# Fitting a Minibinder to a Phosphatidylethanolamine-Binding Protein

A phenylalanine on a strand offers its aromatic ring to anything that docks at this site. Around it lie loops rich in proline, with a few acidic side chains among them. The target is a phosphatidylethanolamine-binding protein from the Patescibacteria group, possibly just one domain of it.

Target sequence: MKIASPVFENNGNIPEKYTCDGEEINPPLEFSDVPENTKSLALIVDDPDAPIPGGFVHWIVFNIKPDIKEIKENAVPENAIQGITSEGKTGYVGPCPPSGIHHYQFKLYALDEMPDLDSSAKREDVEKSMEGHILDQAKLIGLYQRQ

Starting binder: DEEEFEEEIEELLEEIYELKRRFNTMPKTSKELRAFRYEVYYVLRRVEALAEKVEEEEGVSERVKAQVEELRRLAEELIAMIEEAEEEVAAREQ

Backbone model:
Amino acid sequence: MKIASPVFENNGNIPEKYTCDGEEINPPLEFSDVPENTKSLALIVDDPDAPIPGGFVHWIVFNIKPDIKEIKENAVPENAIQGITSEGKTGYVGPCPPSGIHHYQFKLYALDEMPDLDSSAKREDVEKSMEGHILDQAKLIGLYQRQ
Amino acid sequence: DEEEFEEEIEELLEEIYELKRRFNTMPKTSKELRAFRYEVYYVLRRVEALAEKVEEEEGVSERVKAQVEELRRLAEELIAMIEEAEEEVAAREQ
Repeated sequence: MKIASPVFENNGNIPEKYTCDGEEINPPLEFSDVPENTKSLALIVDDPDAPIPGGFVHWIVFNIKPDIKEIKENAVPENAIQGITSEGKTGYVGPCPPSGIHHYQFKLYALDEMPDLDSSAKREDVEKSMEGHILDQAKLIGLYQRQ
Repeated sequence: DEEEFEEEIEELLEEIYELKRRFNTMPKTSKELRAFRYEVYYVLRRVEALAEKVEEEEGVSERVKAQVEELRRLAEELIAMIEEAEEEVAAREQ
């Protein structure tokens, strides 16, 4: 399974448009080679370079239909559910590192079930629900440093 | 373990007061406030992680529990101050 973006390469720079210095909207994402037995996809975007335990959670989207091949710019897939980020709200939080270059991880999971969770779910709830259910996973890394 | 909690509490308290001092003197622009907001959220997440550890550990004194709640309150207050400043800047930019 693979996750990519048409607007930045793996380990490439995230365009300013998708950060706190621009429009602060999610970038377009593309999914390929999803396992045939997949019942749902989950996406967790986080920043492990944040100086806090477990990093900073920027976006949580789960219950993504397994036939979804992309997330469009500034969009959430139909019927998918957004979880609670480290800002205590649902929805994409743009990269905004106070200093230095941070590595933002766009982590995609193919699951053999649909998690029984709602929009109050935090990363830990989603990760616990995925235990024993991950068929495949992929990661896209974007870099960002403020000027 | 209670000593480790007390050390972390003291460290976080100092960080919060330093952030408050910086807030009082920093430029109030969209760019500066956005970056500062993330620094404050970093501290809040560390306070919440500490609060979770304190809640799970048996034998922690009521004093330590109260100190952690005070840290949470102070961090949330700082977030509210930043959000208010961001709204004021957004209004000026329209």

The binder is a helical protein of 94 residues, and its second helix lies across the site and its phenylalanine, Phe56. Each candidate changes one or two binder residues and is compared with the baseline, the best design so far. All structures and outcomes here are a model's predictions, untested by experiment.

## What comes of asparagine in place of Arg34 and tryptophan in place of Ala49?

This candidate scores below the baseline. At opposite ends of the binding stretch, Arg34 forms a salt bridge with the target's Glu24 and Ala49 rests against the target's Pro53. With both changed, the model cannot place the binder reliably. Lost charge or added bulk could be responsible, and the pair cannot tell us which.

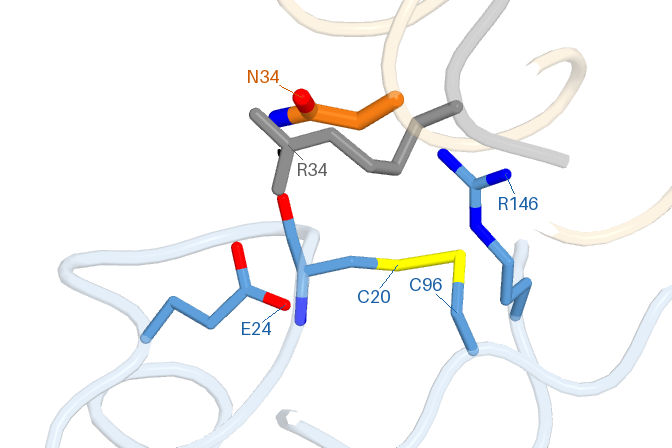
Asparagine in place of Arg34 near the target's Glu24 and Cys20, with the old side chain gray, the new one orange and target residues blue. In every panel, a dashed line is a polar contact in that particular model; only those that persist from model to model count as bonds in the text.

## How does aspartate in place of Glu39 fare?

By the model, it is far less likely to bind. Glu39, on the second helix, lies against the target's Pro98, and the aspartate version has no trustworthy docked structure. Aspartate keeps the charge and is just one carbon shorter, so that single contact hardly explains the size of the drop.

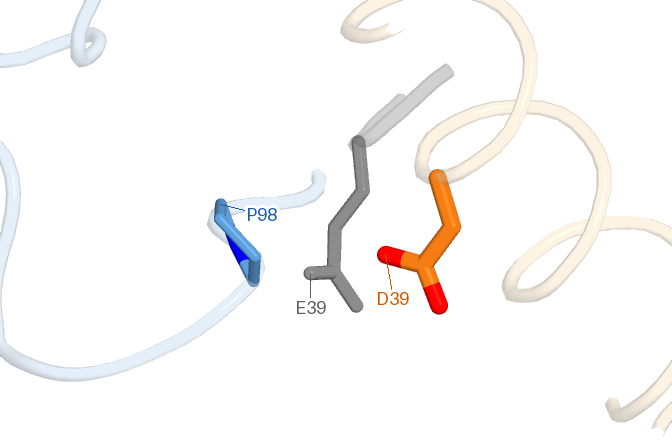
Aspartate in place of Glu39, with the target's Pro98.

## What about asparagine in place of Tyr41?

The change is predicted to be neutral, and the baseline stays. Tyr41, midway along the binding stretch, leans on the target's Phe56 and Glu87, and the much smaller asparagine touches both too. An aromatic ring seems unnecessary here.

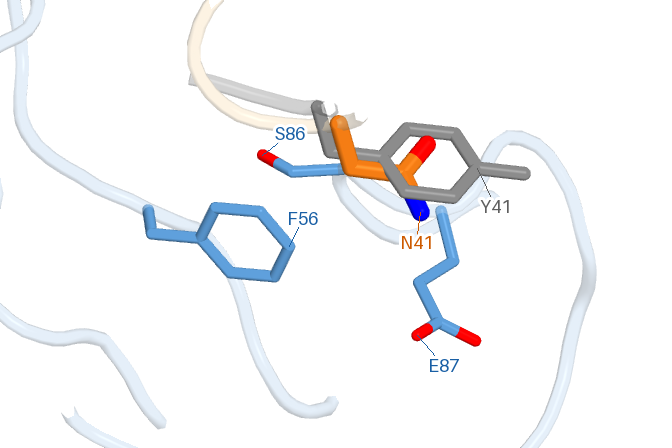
Asparagine in place of Tyr41, with the target's Phe56, Ser86 and Glu87.

## What happens with methionine in place of Tyr38 and isoleucine in place of Tyr41?

The pair scores far above the baseline and is carried forward. Tyr38 sits on the target's Phe56, Val93 and Cys96, with hydrogen bonds to its Glu24 and Gly94 backbone. Methionine gives up those bonds but keeps the three nonpolar partners, while isoleucine, one helical turn along, still meets the target's Phe56 and Glu87. Slimmer hydrophobic side chains may fit this patch better, though this candidate cannot divide the credit.

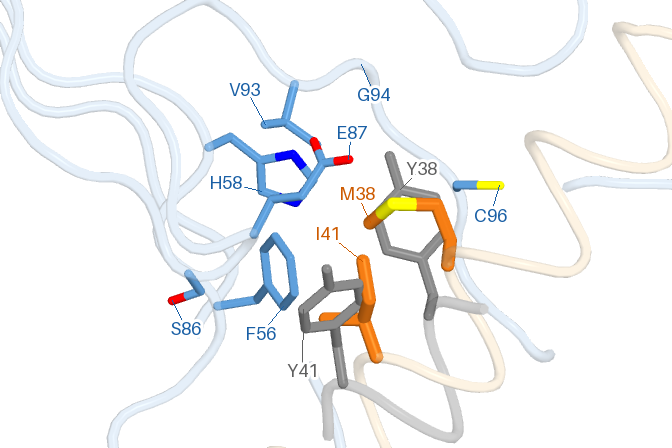
Methionine in place of Tyr38 and isoleucine in place of Tyr41, with the target's Phe56, Glu87, Val93 and Cys96.

## What does isoleucine in place of Leu71 do?

It scores level with the baseline and is not adopted. Position 71 is on the third helix, where neither side chain keeps any lasting contact with the target. Exchanging similar hydrophobic residues there appears to leave the interface alone.

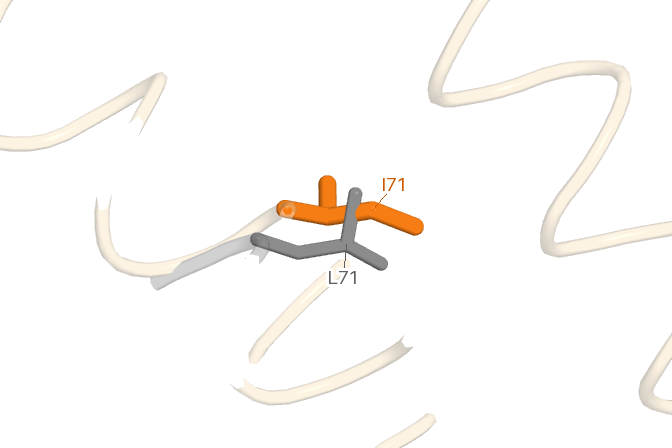
Isoleucine in place of Leu71, with no target residue close enough to show.

## How about proline in place of Ala35?

Proline is predicted to be beneficial and joins the baseline. Early in the second helix, Ala35 only grazes the target's Cys20, Cys96 and Arg146, whereas the proline ring settles against Cys20 and Arg146. Proline often disrupts helices, but here its compact, rigid ring plausibly fills space that alanine leaves open.

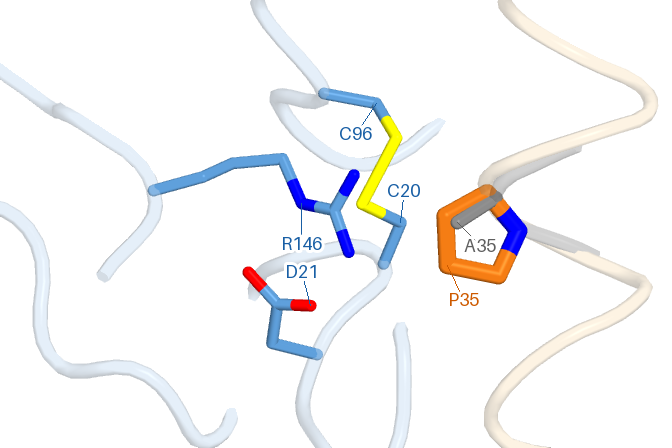
Proline in place of Ala35, with the target's Cys20, Cys96 and Arg146.

## What follows from methionine in place of Arg34 and glutamine in place of Glu83?

Together they make the binder far less likely to bind, by the model. Arg34 now forms salt bridges with both Glu24 and Glu87 of the target; uncharged methionine loses them and lies against its Cys20. On the third helix, glutamine gives up Glu83's salt bridge with the target's Lys89. Packing also shifts at the binder's Pro35, Met38 and Ala49. Either lost charge could contribute.

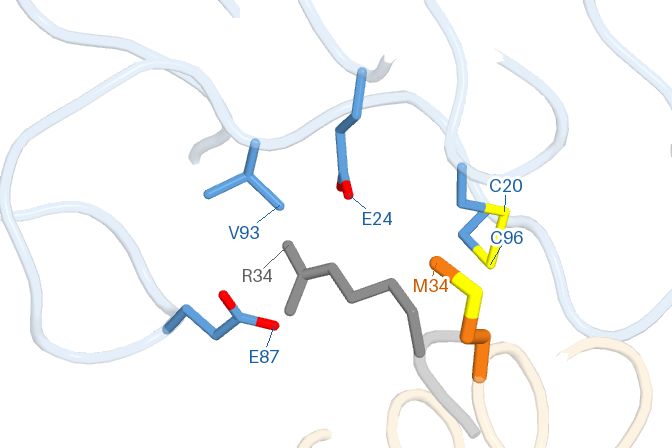
Methionine in place of Arg34, with the target's Cys20, Glu24 and Glu87.

## How does lysine in place of Arg34 compare?

Lysine scores below the baseline. It keeps the salt bridge to the target's Glu24 and touches its Cys20, but loses its Glu87. Meanwhile the binder's Pro35 leaves that cysteine, and Met38 slides from the target's Val93 and Cys96 toward its Pro98. Positive charge alone seems insufficient: arginine's broad guanidinium group can span two carboxylates, which may hold the helix in position.

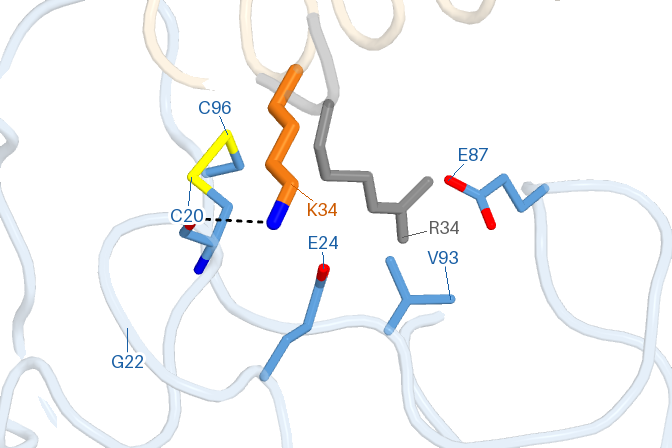
Lysine in place of Arg34, with the target's Cys20, Glu24 and Glu87.

## And lysine in place of Arg34 with phenylalanine in place of Arg45?

This combination is predicted to be strongly deleterious. Lysine again bridges to the target's Glu24 without its Glu87. Further along the helix, Arg45 touches the target's Ile52 and hydrogen bonds to its Ser86 backbone; phenylalanine contacts both residues but cannot make that bond. The drop exceeds that for lysine alone, suggesting that the ring adds a cost.

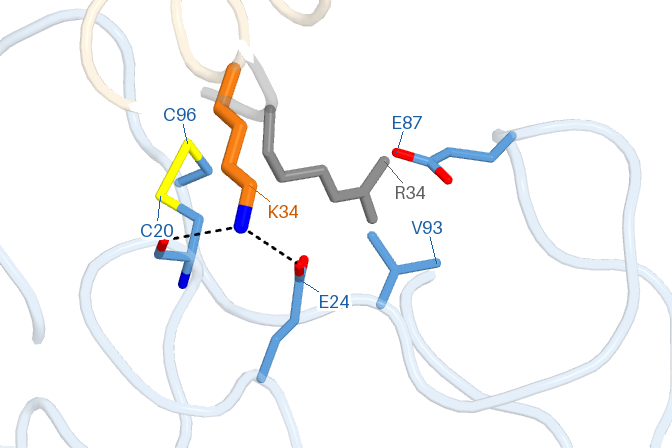
Lysine in place of Arg34, with the target's Glu24, Glu87 and Val93.

## What about tyrosine in place of Arg45?

By the model, this candidate is less likely to bind. Tyrosine keeps both the contact with the target's Ile52 and the hydrogen bond to its Ser86 backbone, and adds packing against that serine. The contacts alone don't explain the loss, although a stiff, bulky ring may sit awkwardly between these loops.

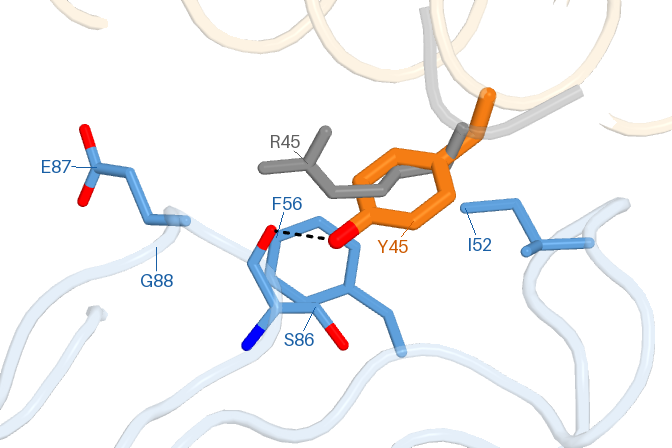
Tyrosine in place of Arg45, with the target's Ile52, Phe56 and Ser86.

## What does lysine in place of Glu83 do?

The predicted effect is neutral, so glutamate stays. Reversing this third-helix charge removes the salt bridge with the target's Lys89, and the new lysine finds no stable partner. That bridge looks dispensable, which points to position 34 as the likelier source of the earlier loss with methionine and glutamine.

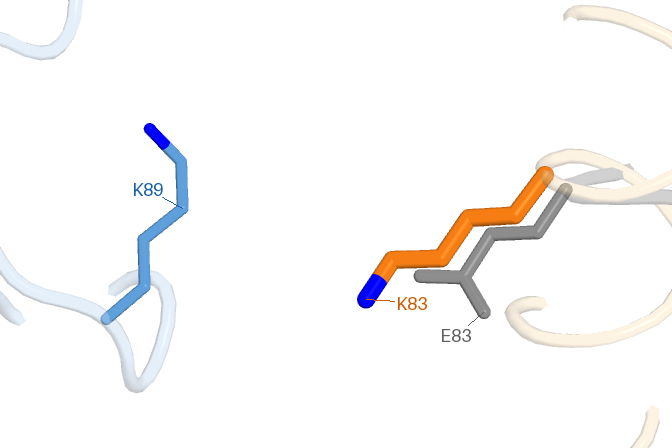
Lysine in place of Glu83, with the target's Lys89.

## How does asparagine in place of Arg45 turn out?

It scores above the baseline and is kept. Asparagine preserves the contact with the target's Ile52 and the hydrogen bond to its Ser86 backbone, and here also touches its Phe56. Set beside the aromatic versions, this suggests that the position suits a small polar side chain that supplies the bond with little bulk.

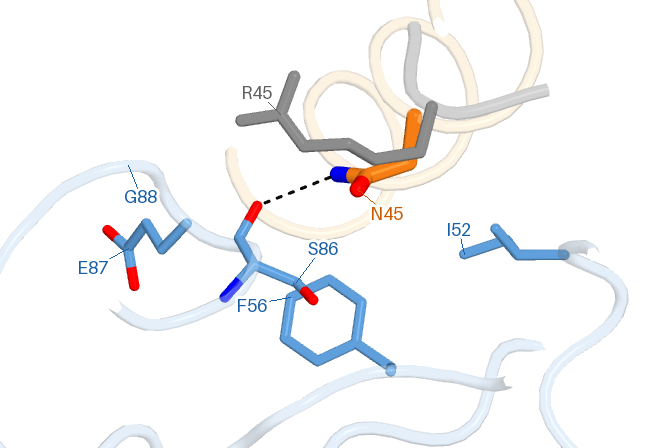
Asparagine in place of Arg45, with the target's Ile52, Phe56 and Ser86.

## What happens with tyrosine in place of Met38?

Restoring the original residue is predicted to be strongly deleterious. Tyrosine covers the target's Phe56, Val93 and Cys96 just as methionine does, and regains the hydrogen bond to its Glu24, but the binder's Pro35 comes away from the target's Cys20. This isolates methionine's value in the current design. Its flexible chain probably molds to the patch, whereas the ring may displace the helix.

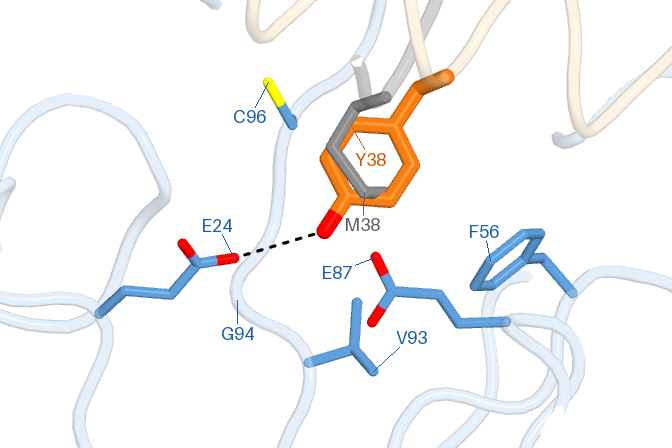
Tyrosine in place of Met38, with the target's Glu24, Phe56, Val93 and Cys96.

## What comes of leucine in place of Tyr42 and aspartate in place of Arg46?

The candidate scores far below the baseline. Tyr42, central to the binding stretch, nestles among the target's Ile52, Phe56 and Pro98 and hydrogen bonds to its Cys96 backbone. Arg46 merely brushes the target's Pro51 and Ile52. With both replaced, the model finds no convincing arrangement of the complex. Losing the well-connected tyrosine is the likelier cause, but the charge reversal could also matter.

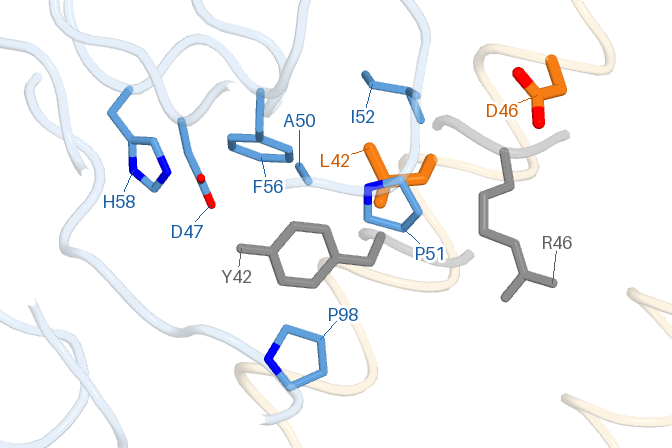
Leucine in place of Tyr42 and aspartate in place of Arg46, with the target's Pro51, Ile52, Phe56 and Pro98.

## How about glutamine in place of Pro35?

Glutamine leaves the binder far less likely to bind, by the model. It trades proline's packing on the target's Cys20 and Arg146 for a hydrogen bond to the backbone of that cysteine. As with alanine, the close fit of the ring is missing, and one polar bond apparently cannot make up for it.

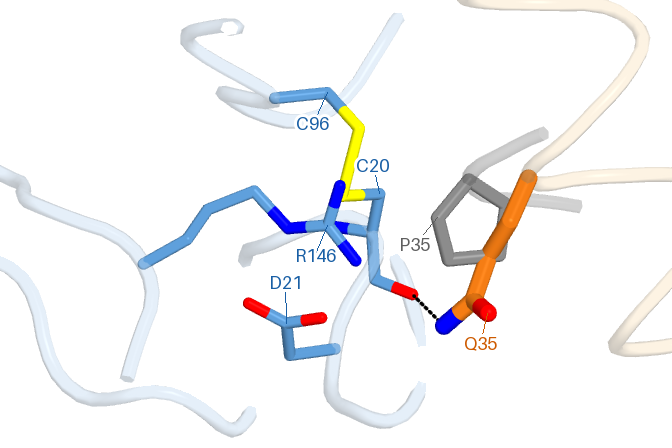
Glutamine in place of Pro35, with the target's Cys20, Asp21 and Arg146.

## What follows from lysine in place of Arg34 and phenylalanine in place of Tyr42?

These changes score far below the baseline. Lysine turns to the target's Cys20, touching it and bonding to its backbone, and both of arginine's salt bridges disappear. Phenylalanine keeps tyrosine's packing and adds the target's Ala50 and Pro51, but has no hydroxyl for its Cys96 backbone. The binder's Pro35 and Met38 lose contacts too. Since lysine is already unfavorable alone, the hydroxyl's own worth remains uncertain.

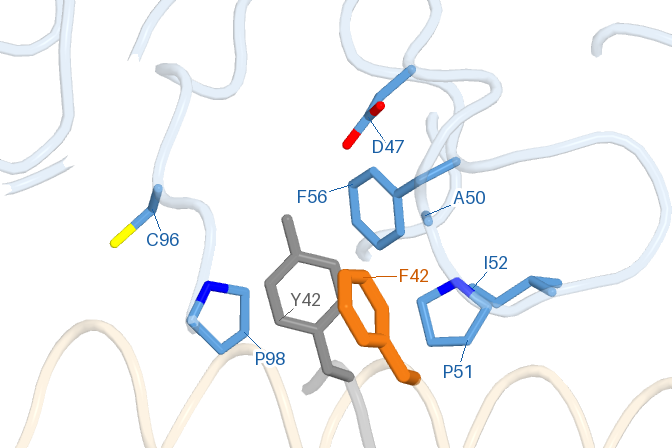
Phenylalanine in place of Tyr42, with the target's Ala50, Pro51, Phe56, Cys96 and Pro98.

## What does glutamate in place of Arg37 do?

The change is predicted to be beneficial and enters the baseline. Arg37, on the second helix, forms a salt bridge with the target's Glu87 but lies near its positively charged Lys89. Glutamate removes that repulsion, yet puts a negative charge beside the target's Glu87, which the binder's Glu83 now also approaches. These contacts do not readily explain the gain.

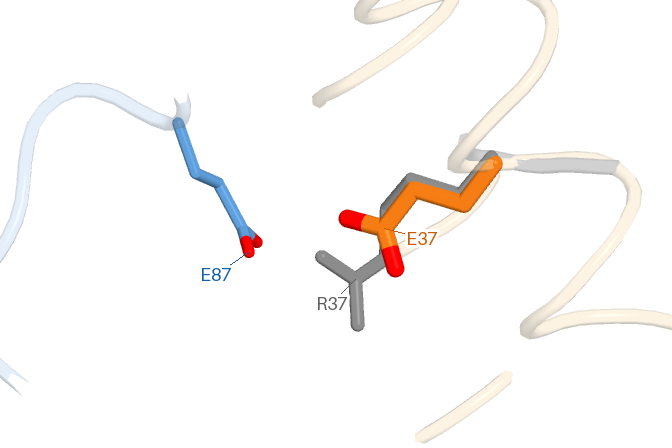
Glutamate in place of Arg37, with the target's Glu87.

## How does aspartate in place of Glu39 fare on this baseline?

This time it is predicted to be neutral and is left out. Glu39 no longer has a persistent target contact, and aspartate picks up a salt bridge with the target's Arg146 to no evident advantage. The same change is very costly in the starting design, so its effect seems to depend on the surrounding residues.

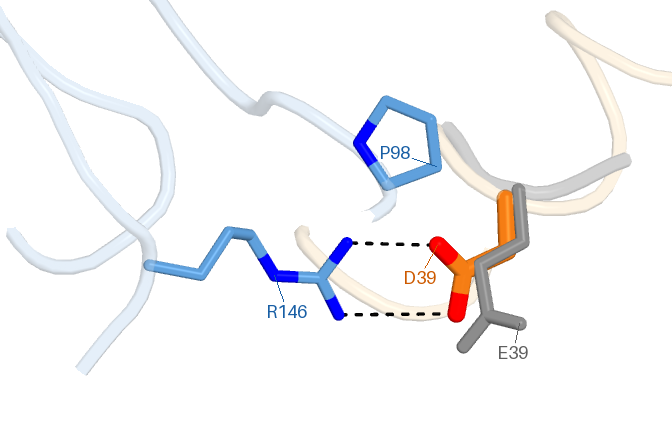
Aspartate in place of Glu39, with the target's Pro98 and Arg146.

## The resulting design

The best design carries Pro35, Glu37, Met38, Ile41 and Asn45. It scores far above the starting binder, and the model is confident in its interface.

Final binder: DEEEFEEEIEELLEEIYELKRRFNTMPKTSKELRPFEMEVIYVLNRVEALAEKVEEEEGVSERVKAQVEELRRLAEELIAMIEEAEEEVAAREQ

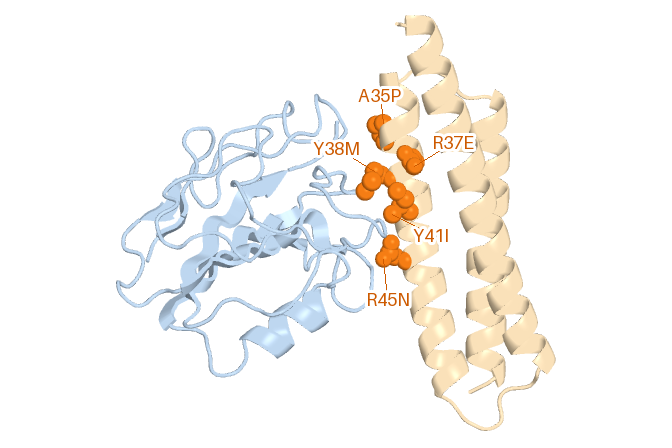
The whole final complex, with the target pale blue, the binder pale orange and side chains that differ from the start as orange spheres.

## What this target wants

The predictions favor one helix laid across the target's Phe56. Around that ring, they favor flexible, hydrophobic methionine at binder position 38, also covering the target's Val93 and Cys96, and tyrosine at 42, reaching its Ile52, Pro98 and Cys96 backbone. The tyrosine's importance is inferred only from paired changes. Position 41 carries isoleucine but seems not to need a ring.

At one end of the interface, the model prefers arginine at 34 to span the target's Glu24 and Glu87, and proline at 35 against its Cys20 and Arg146. At the other, it prefers small, polar asparagine at 45 for the target's Ser86 backbone, with Ala49 resting on its Pro53. Glutamate is favored over arginine at 37, for unclear reasons.

The predictions argue against aromatic rings at 38 and 45, lysine at 34, and glutamine at 35. They also caution against adding polar bonds at the expense of fit: new hydrogen bonds at 35 and 38 come with large predicted losses, and a new salt bridge at 39 brings no gain.